Side-chain changes in an antibody against Msr2723

How does an antibody cover a surface where acidic and basic side chains lie right beside nonpolar ones? Burying a nonpolar patch is generally favorable, but a charge stripped of its water needs a partner. The largely helical site on the Msr2723 protein from Hyphomicrobiales poses this problem to an antibody Fv. Structures and outcomes alike are computed here, not measured by experiment.

Target sequence: MDRGPKKVAEPRPAPWRKRRNPMKQFHCGSLVPGCEWHTRADEEAEVMRRAVEHMRETHGETTIRETMIEAIRSRIEKVRDAA

Starting Fv: VH: EVQLVESGGGLVQPGGSLRLSCAASGFTFSKADMNWVRQAPGKGLEWVGEIQGKLENRTTHYAESVKGRFTISRDDSKNSLYLQMNSLKTEDTAVYYCARPGGRSDSSGKYLRGNAPWGQGTTVTVSS VL: DIVMTQTPLSLSVTPGQPASISCKSSQSLTDYDIFVFLNWVLQKPGQSPQRLIYEASNRASGVPDRFSGSGSGTDFTLKISRVEAEDVGVYYCMQDRSNYTFGQGTKLEIK

Here is the predicted structure of the unmutated complex.
Amino acid sequence: MDRGPKKVAEPRPAPWRKRRNPMKQFHCGSLVPGCEWHTRADEEAEVMRRAVEHMRETHGETTIRETMIEAIRSRIEKVRDAA
Amino acid sequence: EVQLVESGGGLVQPGGSLRLSCAASGFTFSKADMNWVRQAPGKGLEWVGEIQGKLENRTTHYAESVKGRFTISRDDSKNSLYLQMNSLKTEDTAVYYCARPGGRSDSSGKYLRGNAPWGQGTTVTVSS
Amino acid sequence: DIVMTQTPLSLSVTPGQPASISCKSSQSLTDYDIFVFLNWVLQKPGQSPQRLIYEASNRASGVPDRFSGSGSGTDFTLKISRVEAEDVGVYYCMQDRSNYTFGQGTKLEIK
Repeated sequence: MDRGPKKVAEPRPAPWRKRRNPMKQFHCGSLVPGCEWHTRADEEAEVMRRAVEHMRETHGETTIRETMIEAIRSRIEKVRDAA
Repeated sequence: EVQLVESGGGLVQPGGSLRLSCAASGFTFSKADMNWVRQAPGKGLEWVGEIQGKLENRTTHYAESVKGRFTISRDDSKNSLYLQMNSLKTEDTAVYYCARPGGRSDSSGKYLRGNAPWGQGTTVTVSS
Repeated sequence: DIVMTQTPLSLSVTPGQPASISCKSSQSLTDYDIFVFLNWVLQKPGQSPQRLIYEASNRASGVPDRFSGSGSGTDFTLKISRVEAEDVGVYYCMQDRSNYTFGQGTKLEIK
């Protein structure tokens, strides 16, 4: 499983700090069996941008239509941090 | 160079059947959505239907005017797209084009070649 | 189905003058700030259709820079800065977000 760096614990936020929106992630293997590529970003739009670039570069997908957008979008997950 | 060549058109009576073919080259056919578009004499362009690429399980969609009568298929090993037309009507008289939609451009310009994204068309005439 | 509406349906233009064609869609053709599903297609007399503009504003290979496209969401425009005799034909906007649908076409003629 290629999740990037091992679970490096983020510093626990101070009690008075506002809670951040959870990061979003996409694992390409959920769409293209066998692919281990994944990404995380603060916003879904950035995850989508990176996923599209990956689909073009790695899988040769040149037609990104509504069905592909929905396939990627439905597989974008909120990251559950243990911090 | 992207090339699309349609064939199989001809004269057929109402109620008849005809099968069109489209030979594709110059791109990764199996990954591309492919479309049939027609143009009746003196009329505008009308989408007939599509068949999606391998990642979308080659799912098909049809215009309401042809649904249930036309079937789109593909043979990725032969880089070929097909249109099976059954129960033909005089309204189906048209030039039929296969088309790859304007794909998403990449920074390399790979899909900006000067060739038309459409074939030359094949003429279907449905007449008594 | 996404309905595409072009205006005008016919244009008669003096050579050297600009031309502008509007296309409106029944649903947004932009998404995530990176997807744009609007294309412009030209069919010259006696020829097959050919792509002019993809993703609303990008010229296809070999298309002169007097052609430009713009717009987002549901409103798009094709402009020809100086019409030439070779520009005659029928212009279609076309969406490829969900299936394909075409505008009615705009016939461009030289006055």

Numbering is sequential along each chain, not by an antibody scheme. At the start, light-chain CDR-L1 lies against the target's helices, CDR-L3 meets target R65 and E66, and heavy-chain D33 and E50 form salt bridges with target R65. Each trial is made on, and compared with, the parent sequence, meaning the best design so far.

Trial 1 makes heavy-chain Y111->F, removing the hydroxyl from a CDR-H3 tyrosine that has no lasting contact with the target. In comparison to the parent sequence, the variant shows essentially no change in predicted affinity. The phenylalanine only grazes target E57, so the hydroxyl appears dispensable. The change is not kept.

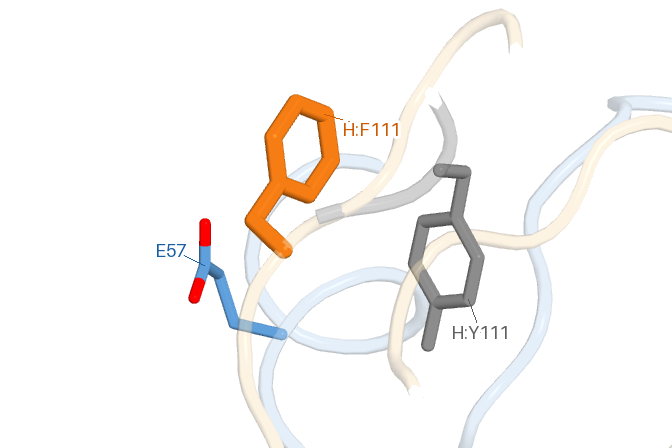
Heavy-chain Y111->F near target E57, with the earlier binder laid onto the new pose, the old side chain gray, the new one orange and the target blue. The close-ups each come from a single predicted structure, whose polar contacts are dashed; the text goes by what most predictions agree on, which may be fewer bonds.

Trial 2 combines heavy-chain Y111->T with light-chain Y32->M. The first tyrosine has no steady partner, while the second, in CDR-L1, hydrogen bonds to target E44 and R73 and rests against both, as well as A45, M48 and I69. The binder bearing these changes is predicted to stick worse than the parent sequence. It cannot be placed reliably, so its contacts are unknown. Methionine lacks both ring and hydroxyl, a plausible cause, though neither change is isolated.

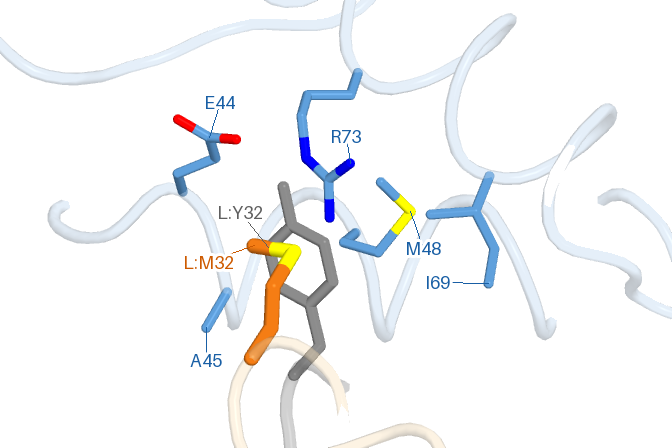
Light-chain Y32->M with target E44, A45, M48, I69 and R73.

Trial 3 pairs heavy-chain Y111->M, at the same unengaged position, with light-chain S98->P in CDR-L3, where the serine brushes target R65 and E66. Modelled in complex with the target, this variant is a weaker binder. No dependable pose emerges to explain why. Proline may distort the loop by restricting its backbone, but the methionine could also contribute.

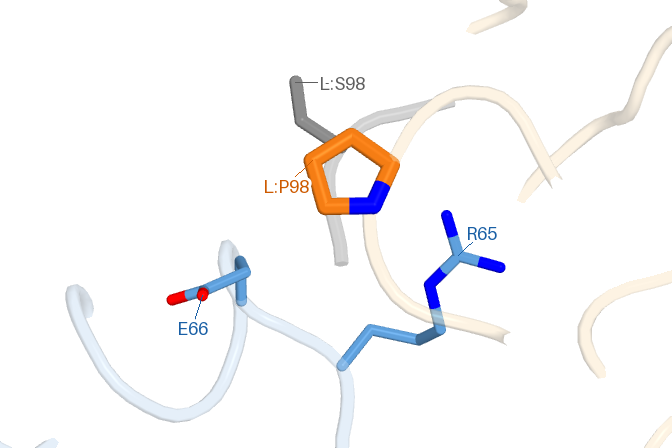
Light-chain S98->P with target R65 and E66.

Trial 4 makes heavy-chain R104->V in CDR-H3, where the arginine lies against target R56, another positive charge. Predicted binding after the change is about the same, and the parent sequence stays. Valine makes no sustained contact, heavy-chain Y111 now meets target R56, and heavy-chain Q52 loses its hydrogen bond to target T67. Any relief from repulsion may be offset by the lost contacts.

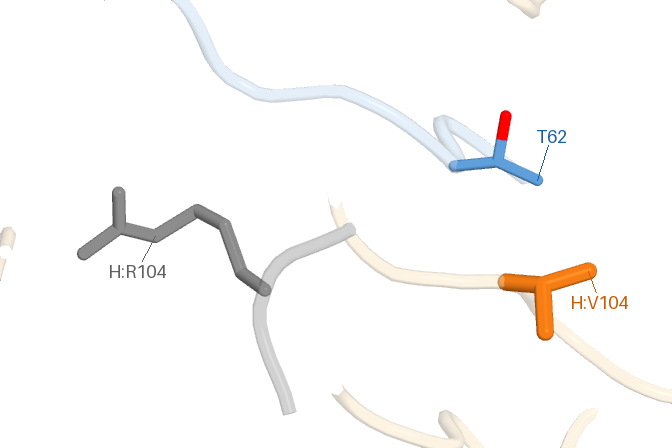
Heavy-chain R104->V with target T62, the earlier binder laid onto the new pose.

Trial 5 makes light-chain Y32->R and R97->Y. The tyrosine spans target E44 and R73, while the CDR-L3 arginine lies along target E66, with a salt bridge and a hydrogen bond between their backbones. Together the changes are predicted to make the antibody bind worse. The pose is too uncertain to give contacts. Arginine at light-chain 32 might be repelled by target R73 and suit its nonpolar neighbours poorly, but the two effects cannot be separated.

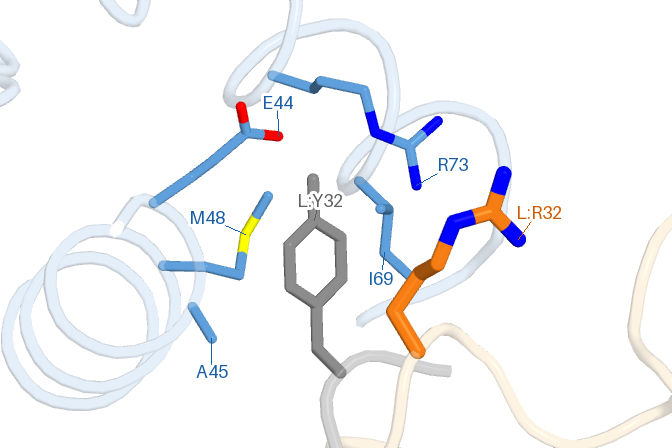
Light-chain Y32->R laid onto the earlier pose, with target E44, A45, M48, I69 and R73.

Trial 6 makes light-chain R97->F alone, replacing the same partner of target E66. Compared with the parent sequence, the variant shows a gain in predicted affinity and is carried forward. Phenylalanine gives up the salt bridge but keeps the packing and backbone bond with E66, and its backbone bonds to target R65 as light-chain D96 ceases to. Light-chain S98 gains a hydrogen bond to target E66, and heavy-chain S105 and Y111 reach target E61 and R56, though heavy-chain K31 loses its bond to target H59. The benefit may come from this wider resettling more than from the ring itself.

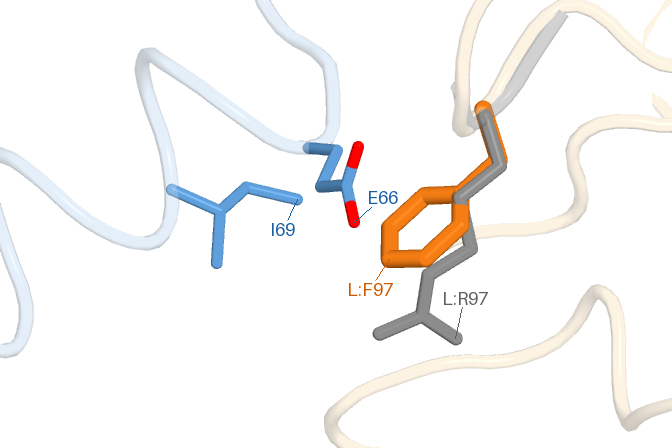
Light-chain R97->F with target E66 and I69.

Trial 7 makes heavy-chain E56->F in CDR-H2. The glutamate touches target T67 and M68, hydrogen bonding to the first and to the backbone of the second. The binder bearing this change is expected to stick better than the parent sequence, which it replaces. The ring covers target T67 and M68 and extends to A71, while the heavy-chain Q52 bond to target T67 and heavy-chain S105 packing on target E61 disappear. Burying this mostly nonpolar helical patch probably outweighs the lost hydrogen bonds.

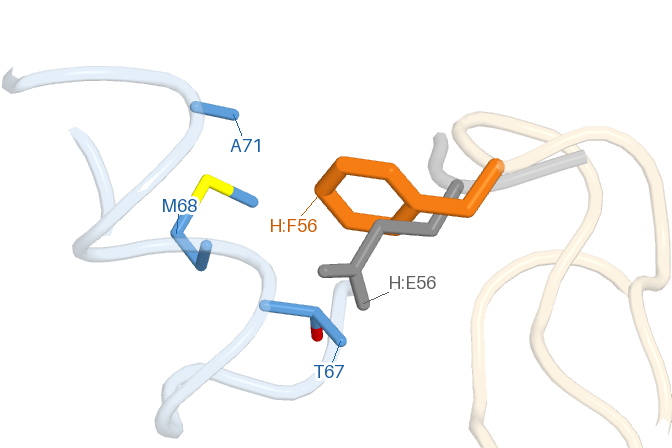
Heavy-chain E56->F with target T67, M68 and A71.

Trial 8 makes heavy-chain L55->S next door, where leucine rests on target L31 and V32. The modelled variant is a weaker binder. Serine only skims target V32 and H59, and the pose shifts, rearranging the contacts of heavy-chain D33 around target T62 and T63. A small polar side chain probably cannot supply the hydrophobic support that leucine gives.

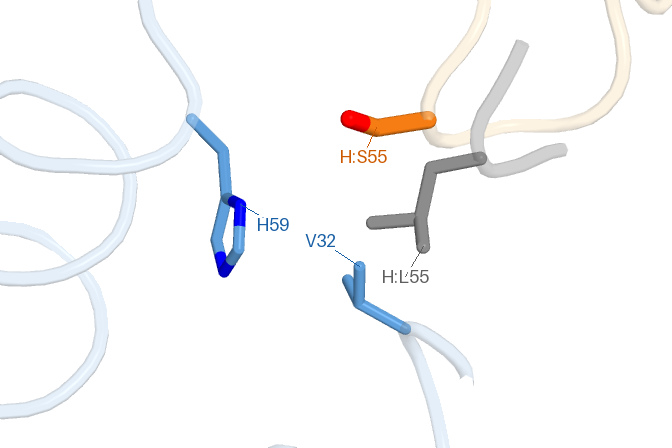
Heavy-chain L55->S with target V32 and H59, the earlier binder laid onto the new pose.

Trial 9 makes heavy-chain S105->Y in CDR-H3, where serine hydrogen bonds to the backbone of target R56. Computed binding afterwards is about unchanged, and serine stays. Tyrosine lies against target R56 and G60, apparently trading a hydrogen bond for packing of similar worth.

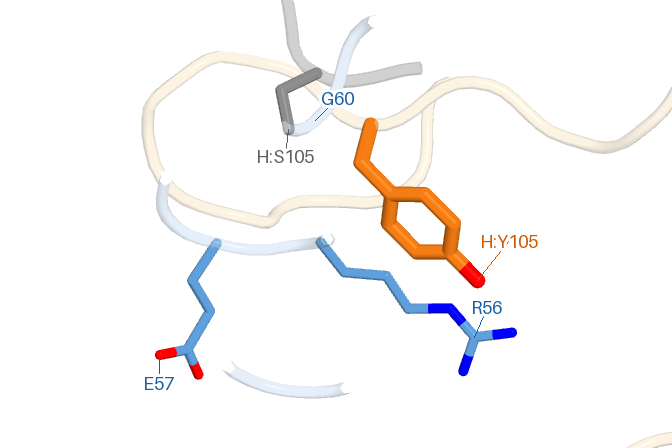
Heavy-chain S105->Y with target R56, E57 and G60.

Trial 10 makes light-chain F97->R and S98->Y. The phenylalanine contacts target R65 and E66, with a backbone bond to the latter, and the serine also hydrogen bonds to E66. The pair is predicted to make the antibody bind better, and both changes enter the parent sequence. Arginine restores the salt bridge to target E66, and tyrosine both bonds to that glutamate and packs against it. Light-chain F37 reaches it too, although light-chain D31 now brings a like charge close. Since arginine fares worse than phenylalanine beside serine in trial 6, the gain probably depends on the tyrosine, alone or in combination with arginine.

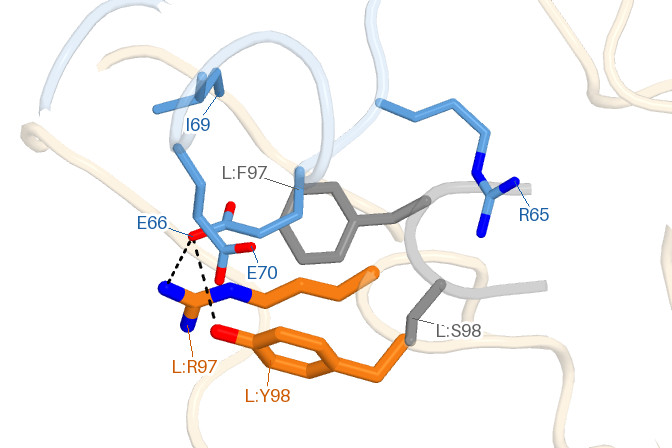
Light-chain F97->R and S98->Y with target R65, E66, I69 and E70.

Trial 11 makes light-chain Y32->D and F37->R in CDR-L1. The tyrosine still spans target E44 and R73, and the phenylalanine lies on target R65, E66 and I69. Relative to the parent sequence, the variant shows a large loss of predicted affinity. It settles into no trustworthy pose. Replacing two rings with charges likely removes nonpolar packing and risks repulsion from target E44 and R65, though each change's share is unknown.

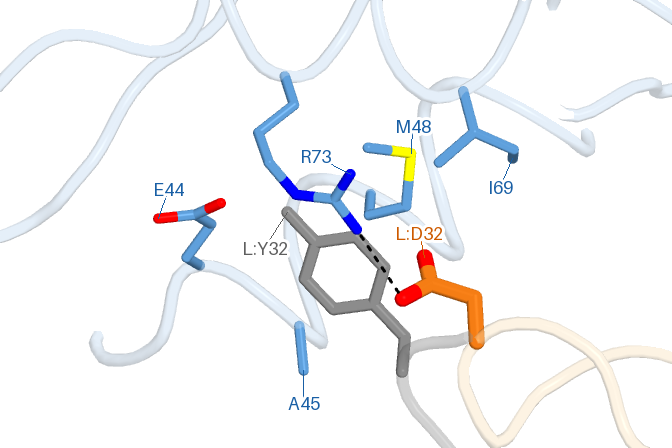
Light-chain Y32->D with target E44, A45, M48, I69 and R73.

Trial 12 makes light-chain Y98->W, replacing the ring that covers and hydrogen bonds to target E66. This binder is predicted to stick about as well as the parent sequence, which is retained. Tryptophan loses those contacts and makes a backbone hydrogen bond to target R65, suggesting that the tyrosine's particular bond is replaceable.

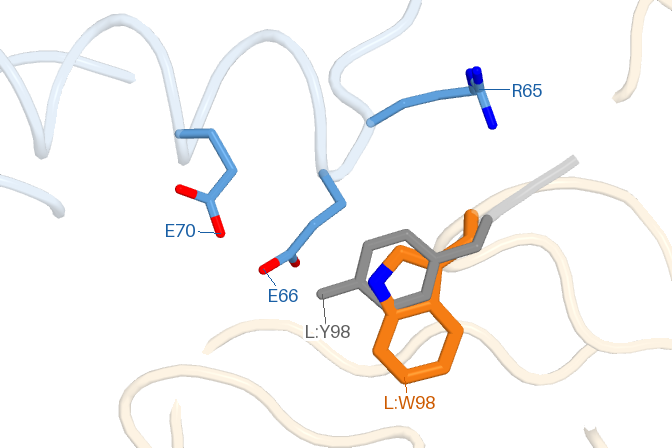
Light-chain Y98->W with target R65, E66 and E70.

Trial 13 combines heavy-chain P101->L with light-chain D31->I. The CDR-H3 proline lightly touches target T63 and R65, and the CDR-L1 aspartate forms a salt bridge with target R73 while sitting near target E66. In the modelled complex, the variant is a weaker binder. Leucine finds no steady contact, and isoleucine only grazes target E66 and I69. Heavy-chain D33 also loses its salt bridge to target R65, and light-chain F37 leaves target E66 and I69. These losses could explain the result without showing which change is responsible.

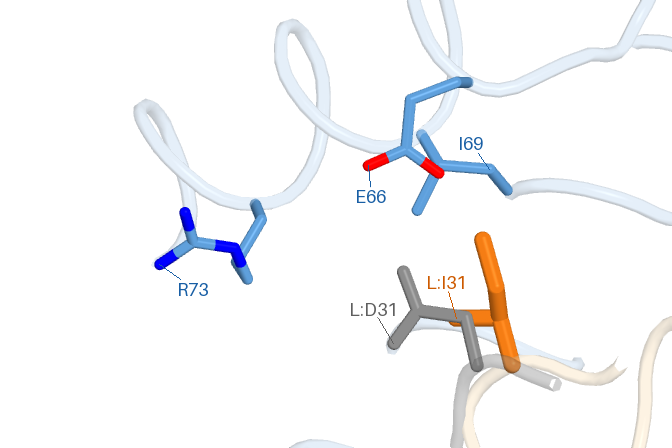
Light-chain D31->I in the double variant, with target E66, I69 and R73.

Trial 14 makes light-chain D31->I by itself, removing the charge that lies near target R73 and E66. Predicted binding after this change is reduced. Isoleucine scarcely reaches target E66, I69 or R73. Light-chain Y32 and F37 both lose their packing on target I69, and F37 also leaves target E66. This change alone is thus enough for a loss, perhaps because aspartate both pairs with target R73 and helps seat the nearby rings.

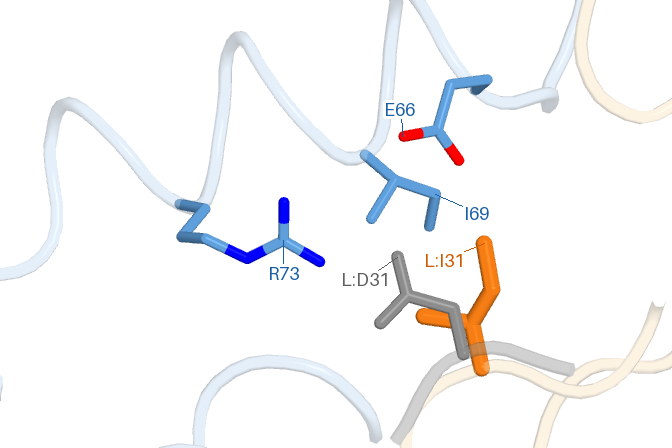
Light-chain D31->I alone, with target E66, I69 and R73.

Trial 15 makes light-chain F35->L in CDR-L1, where the ring sits on target M48, V52 and I69. The change is predicted to make little difference to binding and is not kept. Leucine retains V52 and I69. Light-chain I34 gains target V52, and heavy-chain T28 and R113 gain target E61 and R56. Light-chain D31 loses both its bridge to target R73 and its closeness to target E66, and light-chain Y32 loses its bond to target E44. The gains and losses seem to balance, so neither polar link looks indispensable.

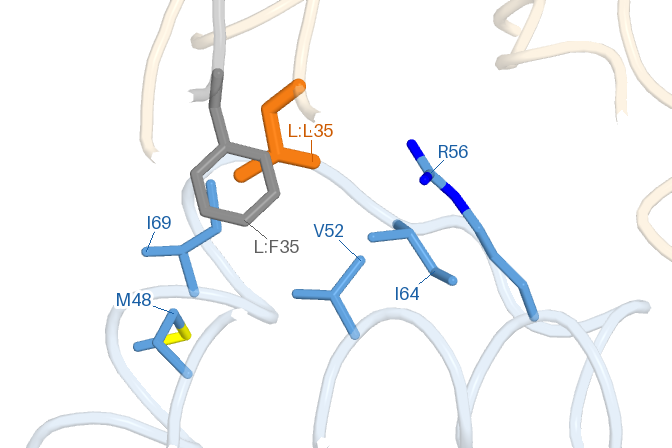
Light-chain F35->L with target M48, V52, R56, I64 and I69.

Trial 16 makes light-chain Y98->N, again replacing the tyrosine on target E66. Against the parent sequence, the variant shows a loss of computed affinity. Asparagine merely brushes target R65, and light-chain F37 loses target E66, although light-chain R97 regains its backbone bond there. With tryptophan tolerated, aromatic bulk seems to matter more here than the ability to hydrogen bond.

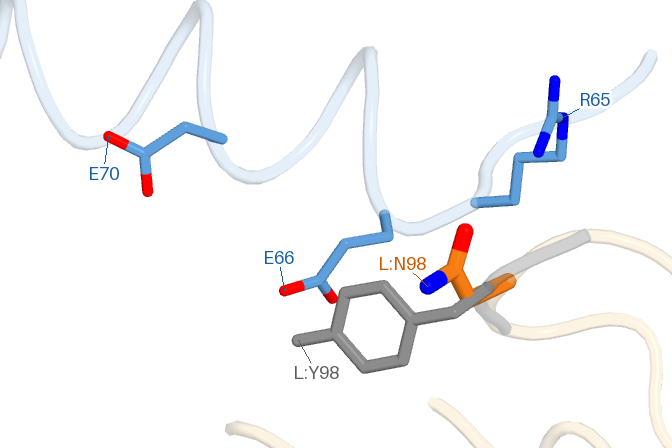
Light-chain Y98->N with target R65, E66 and E70.

Trial 17 makes heavy-chain Q52->L in CDR-H2, where glutamine now hardly touches target T67. The binder bearing it is expected to stick about as well as the parent sequence, and glutamine stays. Leucine makes only glancing contact with target R65 and T67, so neither side chain appears to contribute much.

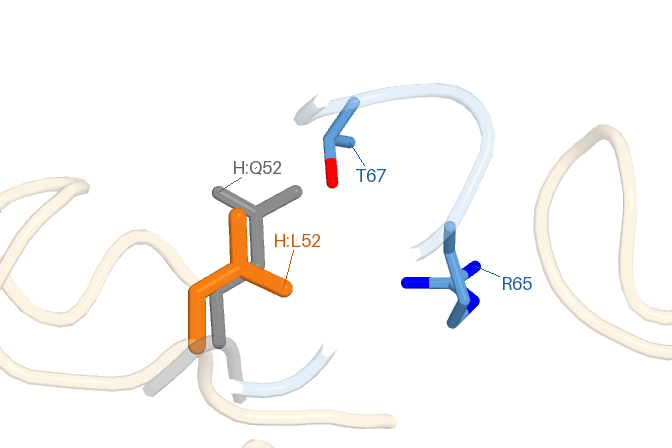
Heavy-chain Q52->L with target R65 and T67.

The best design overall is that of trial 10. It differs from the start by heavy-chain E56->F and light-chain S98->Y, with light-chain 97 back at arginine. It is predicted to bind far better than the start, and its modelled interface is of moderate confidence.

Final Fv: VH: EVQLVESGGGLVQPGGSLRLSCAASGFTFSKADMNWVRQAPGKGLEWVGEIQGKLFNRTTHYAESVKGRFTISRDDSKNSLYLQMNSLKTEDTAVYYCARPGGRSDSSGKYLRGNAPWGQGTTVTVSS VL: DIVMTQTPLSLSVTPGQPASISCKSSQSLTDYDIFVFLNWVLQKPGQSPQRLIYEASNRASGVPDRFSGSGSGTDFTLKISRVEAEDVGVYYCMQDRYNYTFGQGTKLEIK

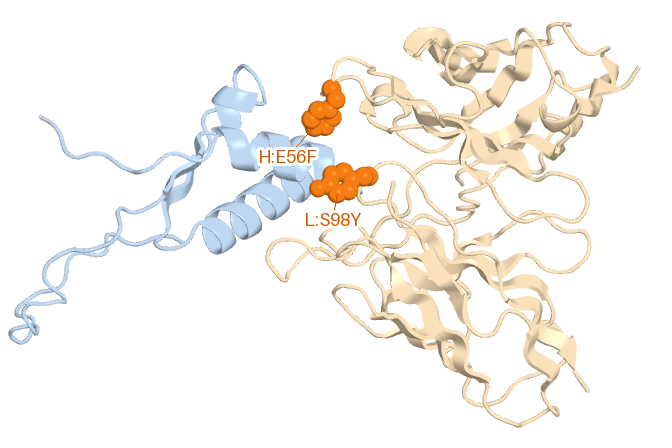
The whole final complex, with the target pale blue, the binder pale orange and the side chains that differ from the start as orange spheres.

The predictions favor aromatic and nonpolar side chains on this target's helices, flanked by complementary charges. In the heavy chain, that means phenylalanine at 56 over target T67, M68 and A71, and leucine at 55 near target V32. Heavy-chain D33 and E50 pair with target R65, though neither is varied. In the light chain, it means a large aromatic at 98, with R97 beside it facing target E66, and aspartate at 31 near target R73. Light-chain Y32 and F37 look worth keeping as rings, although that evidence comes only from paired changes, while light-chain 35 accepts phenylalanine or leucine.

The single changes tried at heavy-chain 52, 104, 105 and 111 make little predicted difference. The models disfavor putting charges in place of the light-chain Y32 and F37 rings, small polar residues at heavy-chain 55 or light-chain 98, and isoleucine in place of light-chain D31.